Mutating a nanobody against PqqD

Our target is coenzyme PQQ synthesis protein D (PqqD) from Cyanobacteriota.

Target sequence: MSLTTTISTNTTVVATPEQVSSDLAGESVILNLKTGMYFGLNEVGASIWNLLQQPRSVKDICDQILDQYEVESDQCEQDVLRLLNELVESDLIEIKDVATA

Starting nanobody, numbered sequentially along the chain: QVQLVESGGGLVQAGGSLRLSCAASGYPISYYTVGWYRQAPGKERELVAGITSTGMMTYYADSVKGRFTISRDNAKNTVYLQMNSLKPEDTAVYYCAAESEDEPGILYWGQGTQVTVSS

The predicted pose of the binder on its target:
Amino acid sequence: MSLTTTISTNTTVVATPEQVSSDLAGESVILNLKTGMYFGLNEVGASIWNLLQQPRSVKDICDQILDQYEVESDQCEQDVLRLLNELVESDLIEIKDVATA
Amino acid sequence: QVQLVESGGGLVQAGGSLRLSCAASGYPISYYTVGWYRQAPGKERELVAGITSTGMMTYYADSVKGRFTISRDNAKNTVYLQMNSLKPEDTAVYYCAAESEDEPGILYWGQGTQVTVSS
């Protein structure tokens, strides 16, 4: 399958309705209702996931994570983008906007 | 390209535990999403557990939920699979595999390690 969608800082993403998730001690557990697979997110990943319960731009996610954690802005952006790509591959989020050049 | 060597397999009684290791060389394991797969005799190889390159997300097959835990130690360039409450049905050759986001769909496999769970 060929992927043509690119996630950038201007991209808007949101959690798919086809999952059930819960918080457990600051971490998240997610069940993908289509595949039956279970996913775990650590504290940082869970913070990102909680923001995605409403549509969010990547920039907004990064800004909020930078307010909460002591990380460099470039590192934060890289980690956020990597997690979002992982969530797309797991069918857990939807992309609302596509950034193109 | 990354090279993977599994270890930690063996013979264990039902209800017991084993920890598998997937040691990487050639490239930092932190560049890869790493999965553990298993193949029992006469069956297809199936995904058991995975951990993403950032370590922020883990995933598990339903058949091992609550019993197996995957983890990553980038300083040791190693990914682990802790297997608890083992059942005879867990008997298989276990393989680790690495996938980078630069080469989606391309998996680099270890040689496998045998796990045998006796009743």
């Amino acid at each position: 399958m060929s992927l043509t969608t690119t996630i950038s800082t201007n991209t808007t993403v949101v959690a798919t309705p086809e999952q059930v998730s819960s918080d457990l001690a600051g971490e998240s557990v997610i069940l993908n209702l289509k595949t039956g697979m279970y996913f775990g997110l650590n504290e940082v990943g869970a913070s990102i996931w909680n923001l995605l319960q409403q549509p969010r731009s990547v920039k907004d996610i990064c800004d909020q994570i930078l307010d909460q954690y002591e990380v460099e802005s470039d590192q934060c952006e890289q980690d956020v983008l990597r997690l979002l790509n992982e969530l797309v591959e797991s069918d857990l989020i939807e992309i609302k906007d596509v950034a193109t050049a | 390209q990354v090279q993977l060597v599994e270890s930690g397999g063996g013979l264990v009684q039902a209800g017991g535990s084993l920890r598998l290791s997937c040691a990487a060389s050639g490239y930092p394991i932190s560049y890869y999403t790493v999965g553990w797969y298993r193949q029992a005799p006469g069956k297809e190889r199936e995904l058991v557990a995975g951990i993403t390159s950032t370590g922020m997300m883990t995933y598990y097959a339903d058949s091992v939920k609550g019993r197996f835990t995957i983890s990553r130690d980038n300083a040791k360039n190693t990914v682990y699979l802790q297997m608890n409450s083992l059942k005879p049905e867990d008997t298989a050759v276990y393989y680790c595999a690495a996938e980078s986001e630069d080469e989606p769909g391309i998996l680099y496999w270890g040689q496998g390690t045998q796990v045998t769970v006796s009743s």

Every structure and binding effect here is a model's prediction, not an experimental finding.

We begin with the starting design as the reference, and trial 1 makes S53E, T54W and G55R in its CDR2 loop. S53 hydrogen bonds to target E86, T54 rests on target R82, and G55 grazes target N42. The trio is predicted to weaken binding severely. No reliable pose emerges. A glutamate beside E86 and added bulk in a tight turn are both plausible culprits.

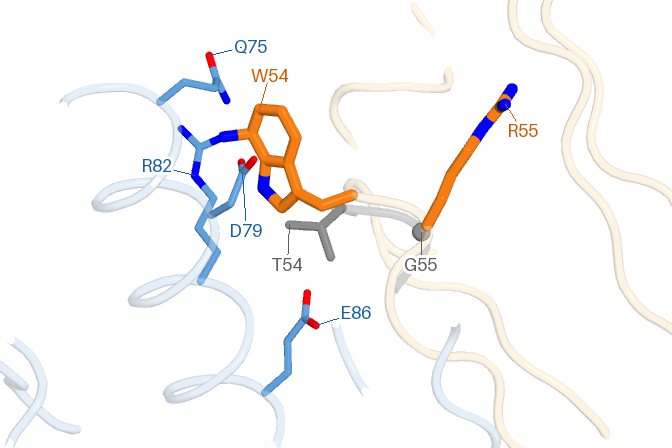
T54W and G55R near target D79, R82 and E86, with old side chains gray, new ones orange and target residues blue. Here and below, any dashes link polar atoms that lie close in one sampled model; only those that persist from model to model count as bonds in the text.

Trial 2 makes T52V and T58I. T52 leans on target E86 and hydrogen bonds to it, while T58 pairs backbone to backbone with target G40. The predicted outcome for engagement is essentially no change, so we keep the reference. V52 still touches E86 without the hydrogen bond, and I58 keeps the backbone pairing and packs against G40. Neither hydroxyl seems essential here, perhaps because both replacements retain threonine's branched shape.

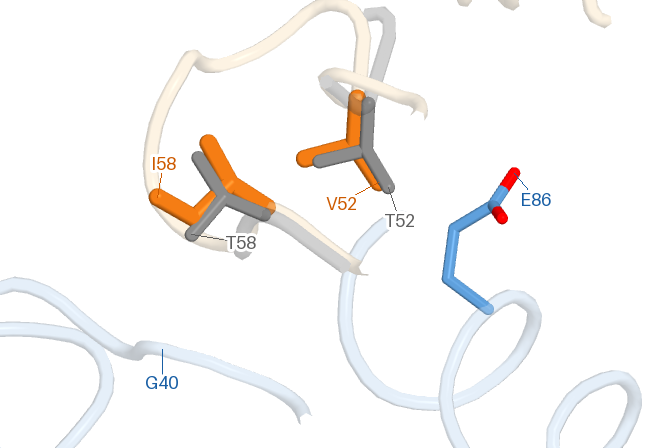
T52V and T58I with target E86 and G40.

Trial 3 is Y59L, at a tyrosine lying across M37 and F39 on a target strand. Basically, this pushes predicted binding downward. Leucine touches the same two residues, and the nanobody's M57 even picks up target L87, so the contacts alone don't explain the loss.

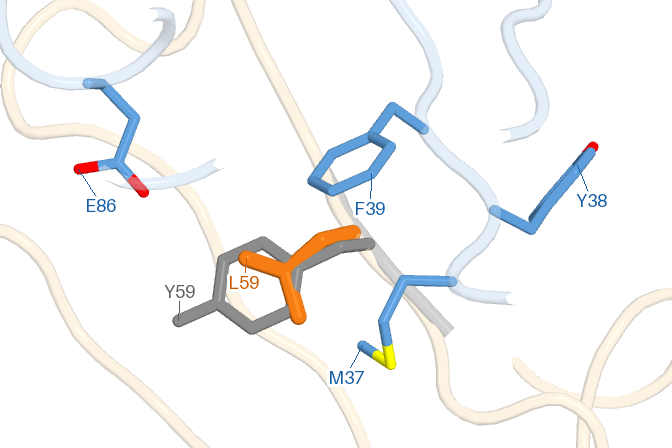
Y59L beside target M37, Y38 and F39.

Trial 4 combines S53K and T58F with E101Q in CDR3. S53 has its hydrogen bond to target E86, T58 its backbone link to target G40, and E101 just reaches target R82. Predicted binding seems far weaker than for the reference, and the model cannot settle on a pose. The charge shifts positive near R82 and a ring arrives beside the paired backbones; either could be responsible.

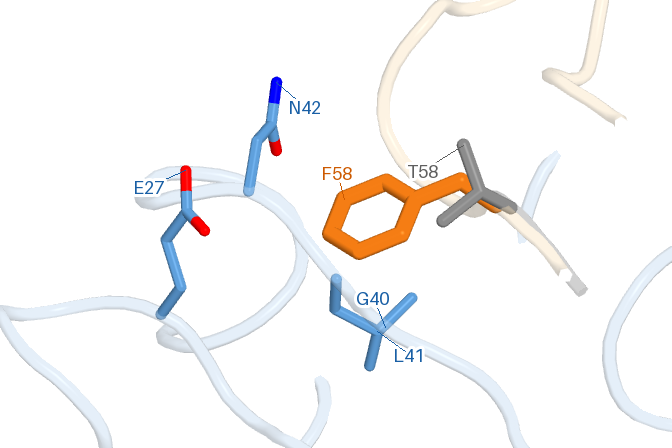
T58F with target E27, G40, L41 and N42.

Trial 5 is M56W. This methionine makes a backbone hydrogen bond to target N42 and packs among target N42, V44, D79 and L83. The mutation leaves predicted binding about unchanged, and the reference stands. Tryptophan keeps all of that and reaches target I48. M57 gains target L87, while T54 loses target R82. There appears to be room for a large ring between these helices, though filling it brings no clear benefit by itself.

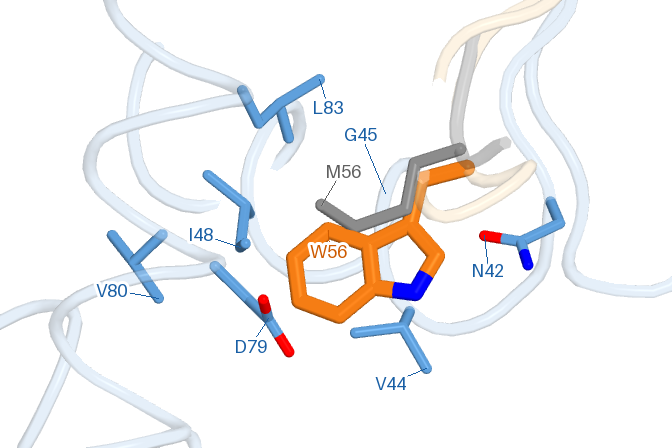
M56W among target N42, V44, I48, D79 and L83.

In trial 6 we have T52A, M57A and T58Q. T52 engages target E86, M57 packs against target F39, L41 and E86, and T58 pairs with target G40. The computed outcome is a large loss, with no dependable pose. M57 bridges the target's strand and a helix, so cutting it to a methyl group may leave a hole, although two other changes come along with it.

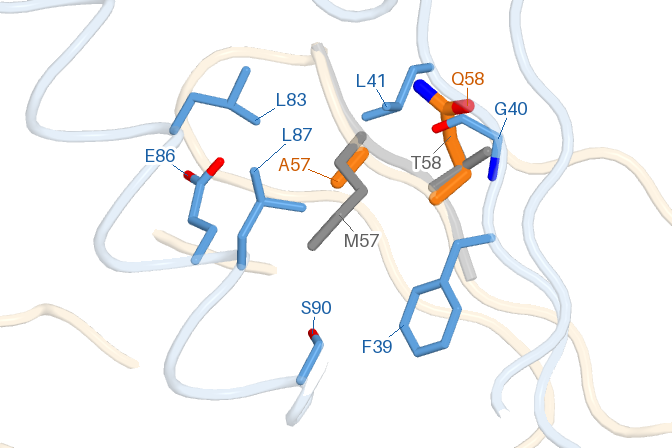
M57A and T58Q, overlaid on the reference pose, near target F39, G40, L41 and E86.

Trial 7 brings G55T, M56D and T58L. G55 skims target N42, M56 sits against target V44, D79 and L83, and T58 bonds to the backbone of target G40. Together they push predicted binding sharply downward, and the placement becomes uncertain. My suspicion falls on the aspartate, which would put a negative charge in a largely greasy site next to D79.

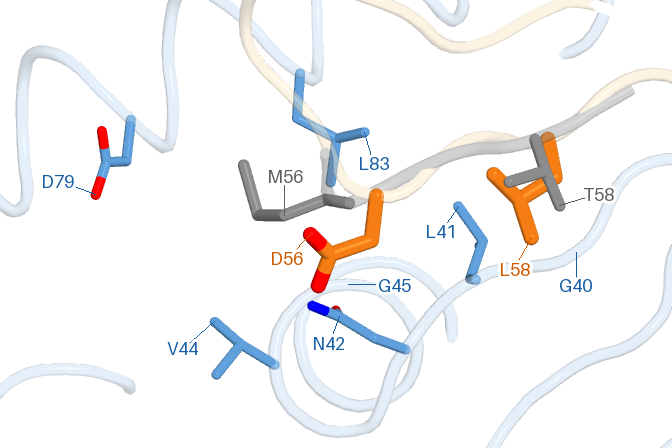
M56D and T58L, overlaid on the reference pose, near target G40, N42, V44, D79 and L83.

Trial 8 pairs T33V in CDR1 with T52N and T54S. T33 is at the very edge of target E86, T52 hydrogen bonds to that glutamate, and T54 touches target R82. Modelled binding comes out far below the reference, without a convincing pose. These are modest substitutions, so the threonines may be helping to shape the loops, but we can't say which matters.

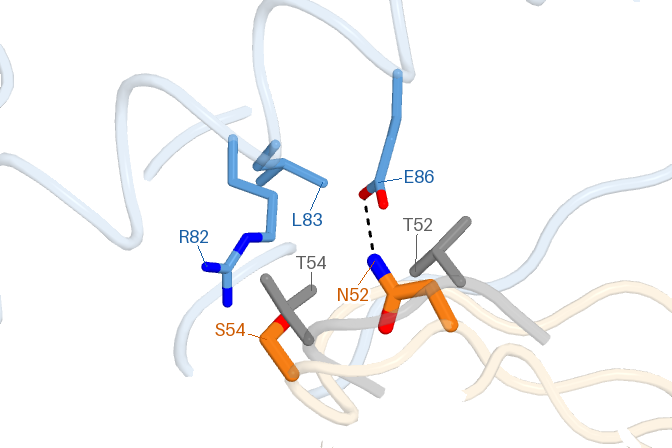
T52N and T54S with target R82, L83 and E86.

Trial 9 makes M57N and Y59L. The old side chains both touch target F39, with M57 also on target L41 and E86, and Y59 on target M37. The pair greatly weakens predicted binding, and no trustworthy complex forms. Y59L alone cost less and kept its pose, which points to M57N for the extra damage. A short polar amide is probably a poor match for that hydrophobic patch.

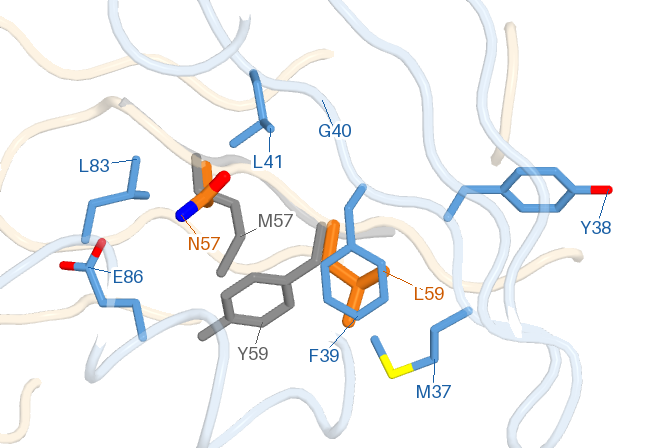
M57N and Y59L, overlaid on the reference pose, near target M37, F39, L41 and E86.

Trial 10 is T52R with M56Q, replacing a hydrogen-bond partner of target E86 and the methionine against target V44 and L83. The predicted result for engagement is a heavy loss, with the pose unresolved. Arginine beside glutamate sounds attractive, but it may be too long for this spot, and glutamine makes position 56 more polar than its surroundings seem to favor.

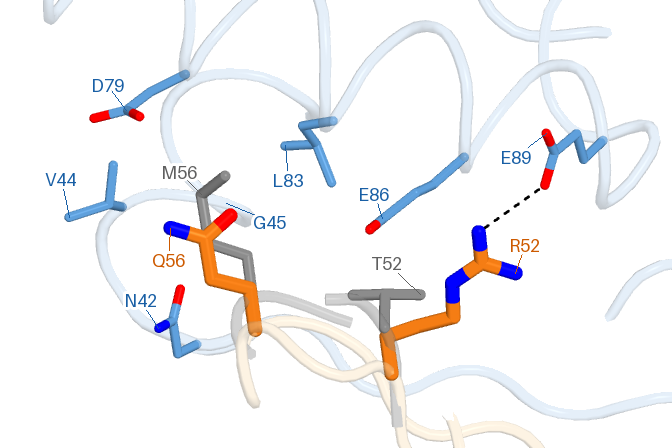
T52R and M56Q with target N42, V44, L83 and E86.

Trial 11 is M56F alone, again at the methionine touching target N42, V44, D79 and L83. This drives predicted binding steeply downward, and the model finds no secure placement. Since the larger tryptophan was tolerated, neither size nor aromaticity accounts for it, and we have no contacts to explain it.

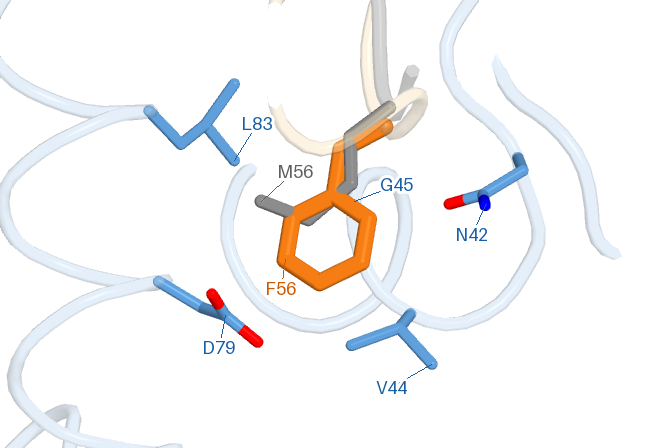
M56F among target N42, V44, D79 and L83.

Trial 12 is T33S, at the CDR1 residue that only brushes target E86. Predicted binding seems level with the reference, which we retain. Serine is just as distant from E86, and T54 slips off target R82. The missing methyl group apparently contributes little.

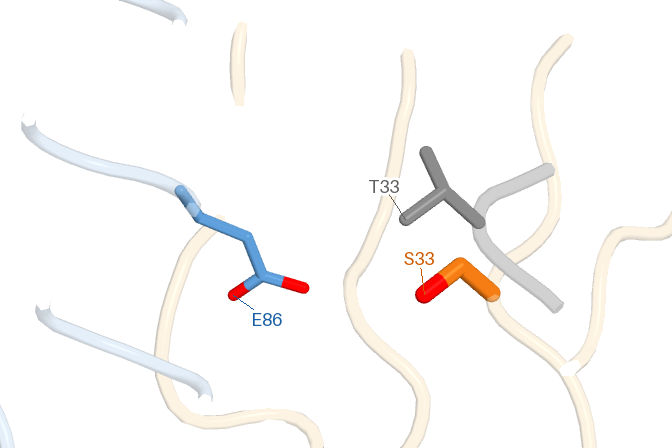
T33S beside target E86.

Trial 13 changes that same threonine on the fringe of target E86, this time as T33D. The mutation is predicted to strengthen binding, and this design becomes the reference. Now, the aspartate sits close to E86, where like charges should repel. M57 gains target L87 and T54 loses target R82, but those same shifts accompanied M56W without benefit. The contacts don't explain this gain.

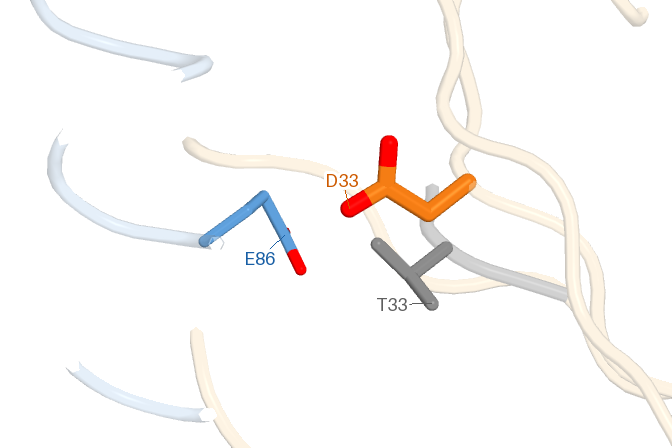
T33D beside target E86.

With D33 in place, trial 14 makes T54Q, G55K and T58W. T54 now only skims target D79 and R82, and G55 skims target N42. T58 holds the backbone of target G40 through both its own backbone and its hydroxyl. The computed outcome is a large loss. Yet Q54 packs on R82, K55 stays marginal, and W58 keeps the backbone bond while spreading over target E27, G40, L41 and N42. Nanobody L47 gains target M37. However, the hydroxyl bond is gone and nanobody Y60 stops packing on target Y38, so the added bulk may disturb how the strands meet.

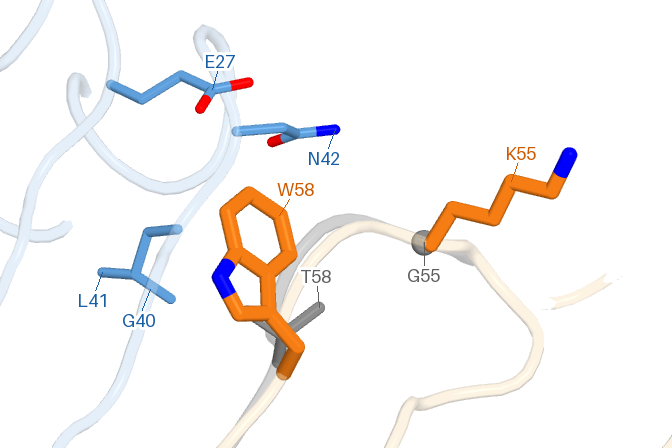
T58W and G55K with target E27, G40, L41 and N42.

Trial 15 makes G55L, M56F and T58R. G55 is barely in reach of target N42, M56 packs on target N42, V44 and D79, and T58 has its two bonds to target G40. These push predicted binding far downward, leaving no credible pose. M56F was damaging alone earlier, and the long side chains on either side may add crowding.

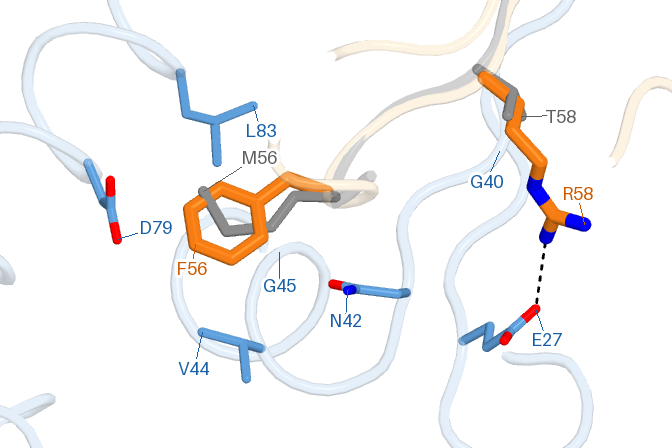
M56F and T58R with target E27, G40, N42, V44 and D79.

Trial 16 combines M56F, T58M and Y59F. M56 and T58 have the contacts just described, and Y59 covers target M37 and F39. Predicted binding seems lower than for the reference. Here F56 does reproduce methionine's contacts, so phenylalanine can be accommodated. M58 keeps the backbone bond and packs on target G40 but lacks the hydroxyl bond, and F59 touches only F39. Those small losses may add up.

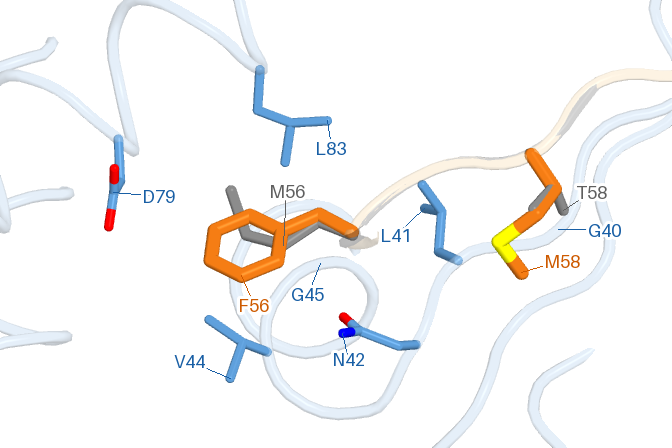
M56F and T58M with target G40, N42, V44 and D79.

Trial 17 makes G55S, M56W and Y59S. Again, G55 grazes target N42, M56 lies on target N42, V44 and D79, and Y59 spans target M37 and F39. The combination strengthens predicted binding, and all three mutations pass into the new reference. S55 remains peripheral, W56 keeps the backbone bond to N42 and adds target I48 and L83, and S59 touches only F39. Fuller packing between the helices is a tempting explanation, but M56W alone was neutral in the starting design, so no single mutation gets the credit.

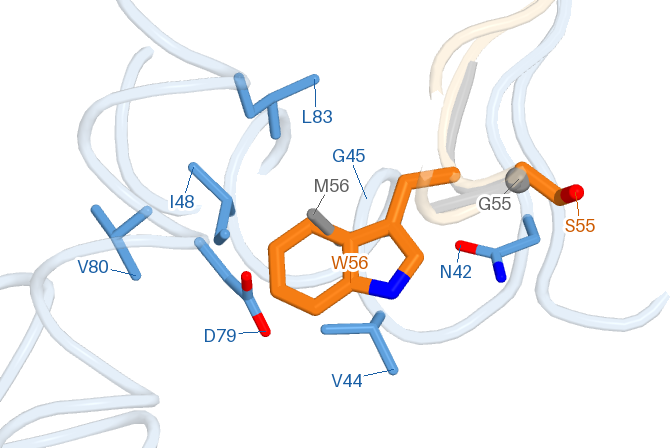
M56W and G55S with target N42, V44, I48, D79 and L83.

Trial 18 makes T54V, S59D and E101T. In this reference, T54 rests on target D79, S59 on target F39, and E101 forms a salt bridge with target R82. The predicted outcome for engagement is a major loss, and the pose is no longer well defined. Threonine cannot supply that salt bridge, and aspartate would put a charge against an aromatic ring. Either could hurt.

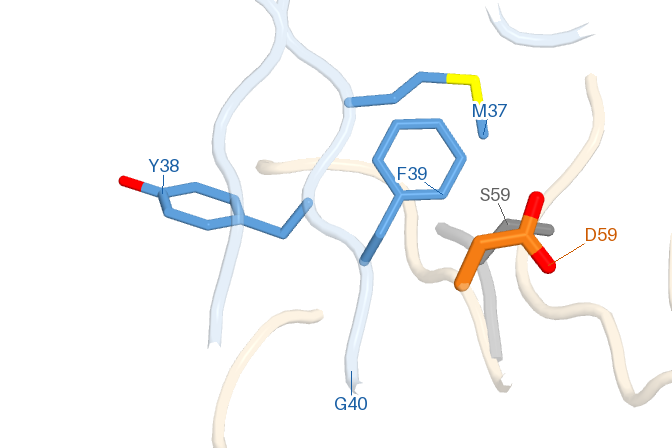
S59D beside target M37, Y38, F39 and G40.

Trial 19 is S53L with I106T. S53 by now only brushes target R82, and I106, in CDR3, makes no lasting contact with the target. Basically, the pair pushes predicted binding upward, and both are carried forward. L53 packs on R82, plausibly along the arginine's hydrocarbon stem. T106 still makes no steady contact, so leucine is the more obvious contributor, though an indirect effect through CDR3 remains possible.

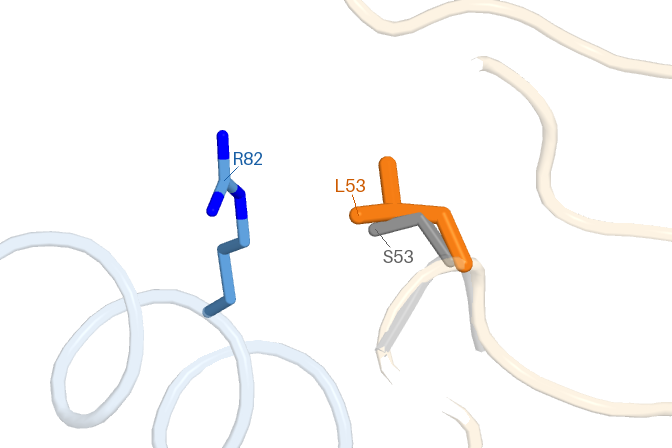
S53L beside target R82.

That gives us the best design overall, carrying T33D, S53L, G55S, M56W, Y59S and I106T. It is predicted to bind far better than the start, with a confidently modelled interface.

Final sequence: QVQLVESGGGLVQAGGSLRLSCAASGYPISYYDVGWYRQAPGKERELVAGITLTSWMTSYADSVKGRFTISRDNAKNTVYLQMNSLKPEDTAVYYCAAESEDEPGTLYWGQGTQVTVSS

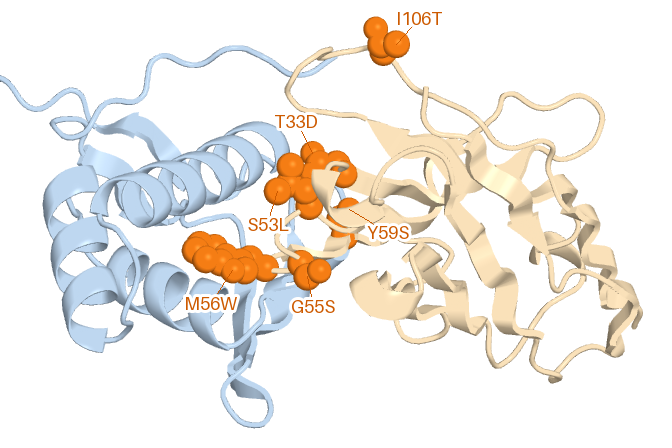
The final complex, with the target pale blue, the nanobody pale orange and side chains that differ from the start as orange spheres.

So what does this target want? The predictions favor a nanobody that lays CDR2 along its exposed strand, with backbone hydrogen bonds from positions 56, 58 and 60 to target N42, G40 and Y38. Threonine suits 58, where its hydroxyl also reaches G40, and isoleucine appears tolerable. Framework residues Y60 and K65 pack on target Y38, and D62 on target G36.

Beside that strand, the predictions favor hydrophobic packing: tryptophan or methionine at 56, toward target V44, I48 and L83, and methionine at 57, against target F39, L41, L83 and L87. Target R82 is best served by leucine at 53 and glutamate at 101. Position 52 does well with a small branched residue against target E86, and serine suffices at 59 alongside S55 and W56. Aspartate at 33 is favored for reasons the contacts don't reveal.

The predictions argue against phenylalanine at 56, leucine at 59 and a short side chain at 57. With less certainty, since these changes came in groups, they also discourage polar residues at 56, charges at 53, bulky residues at 55 or 58, and giving up E101.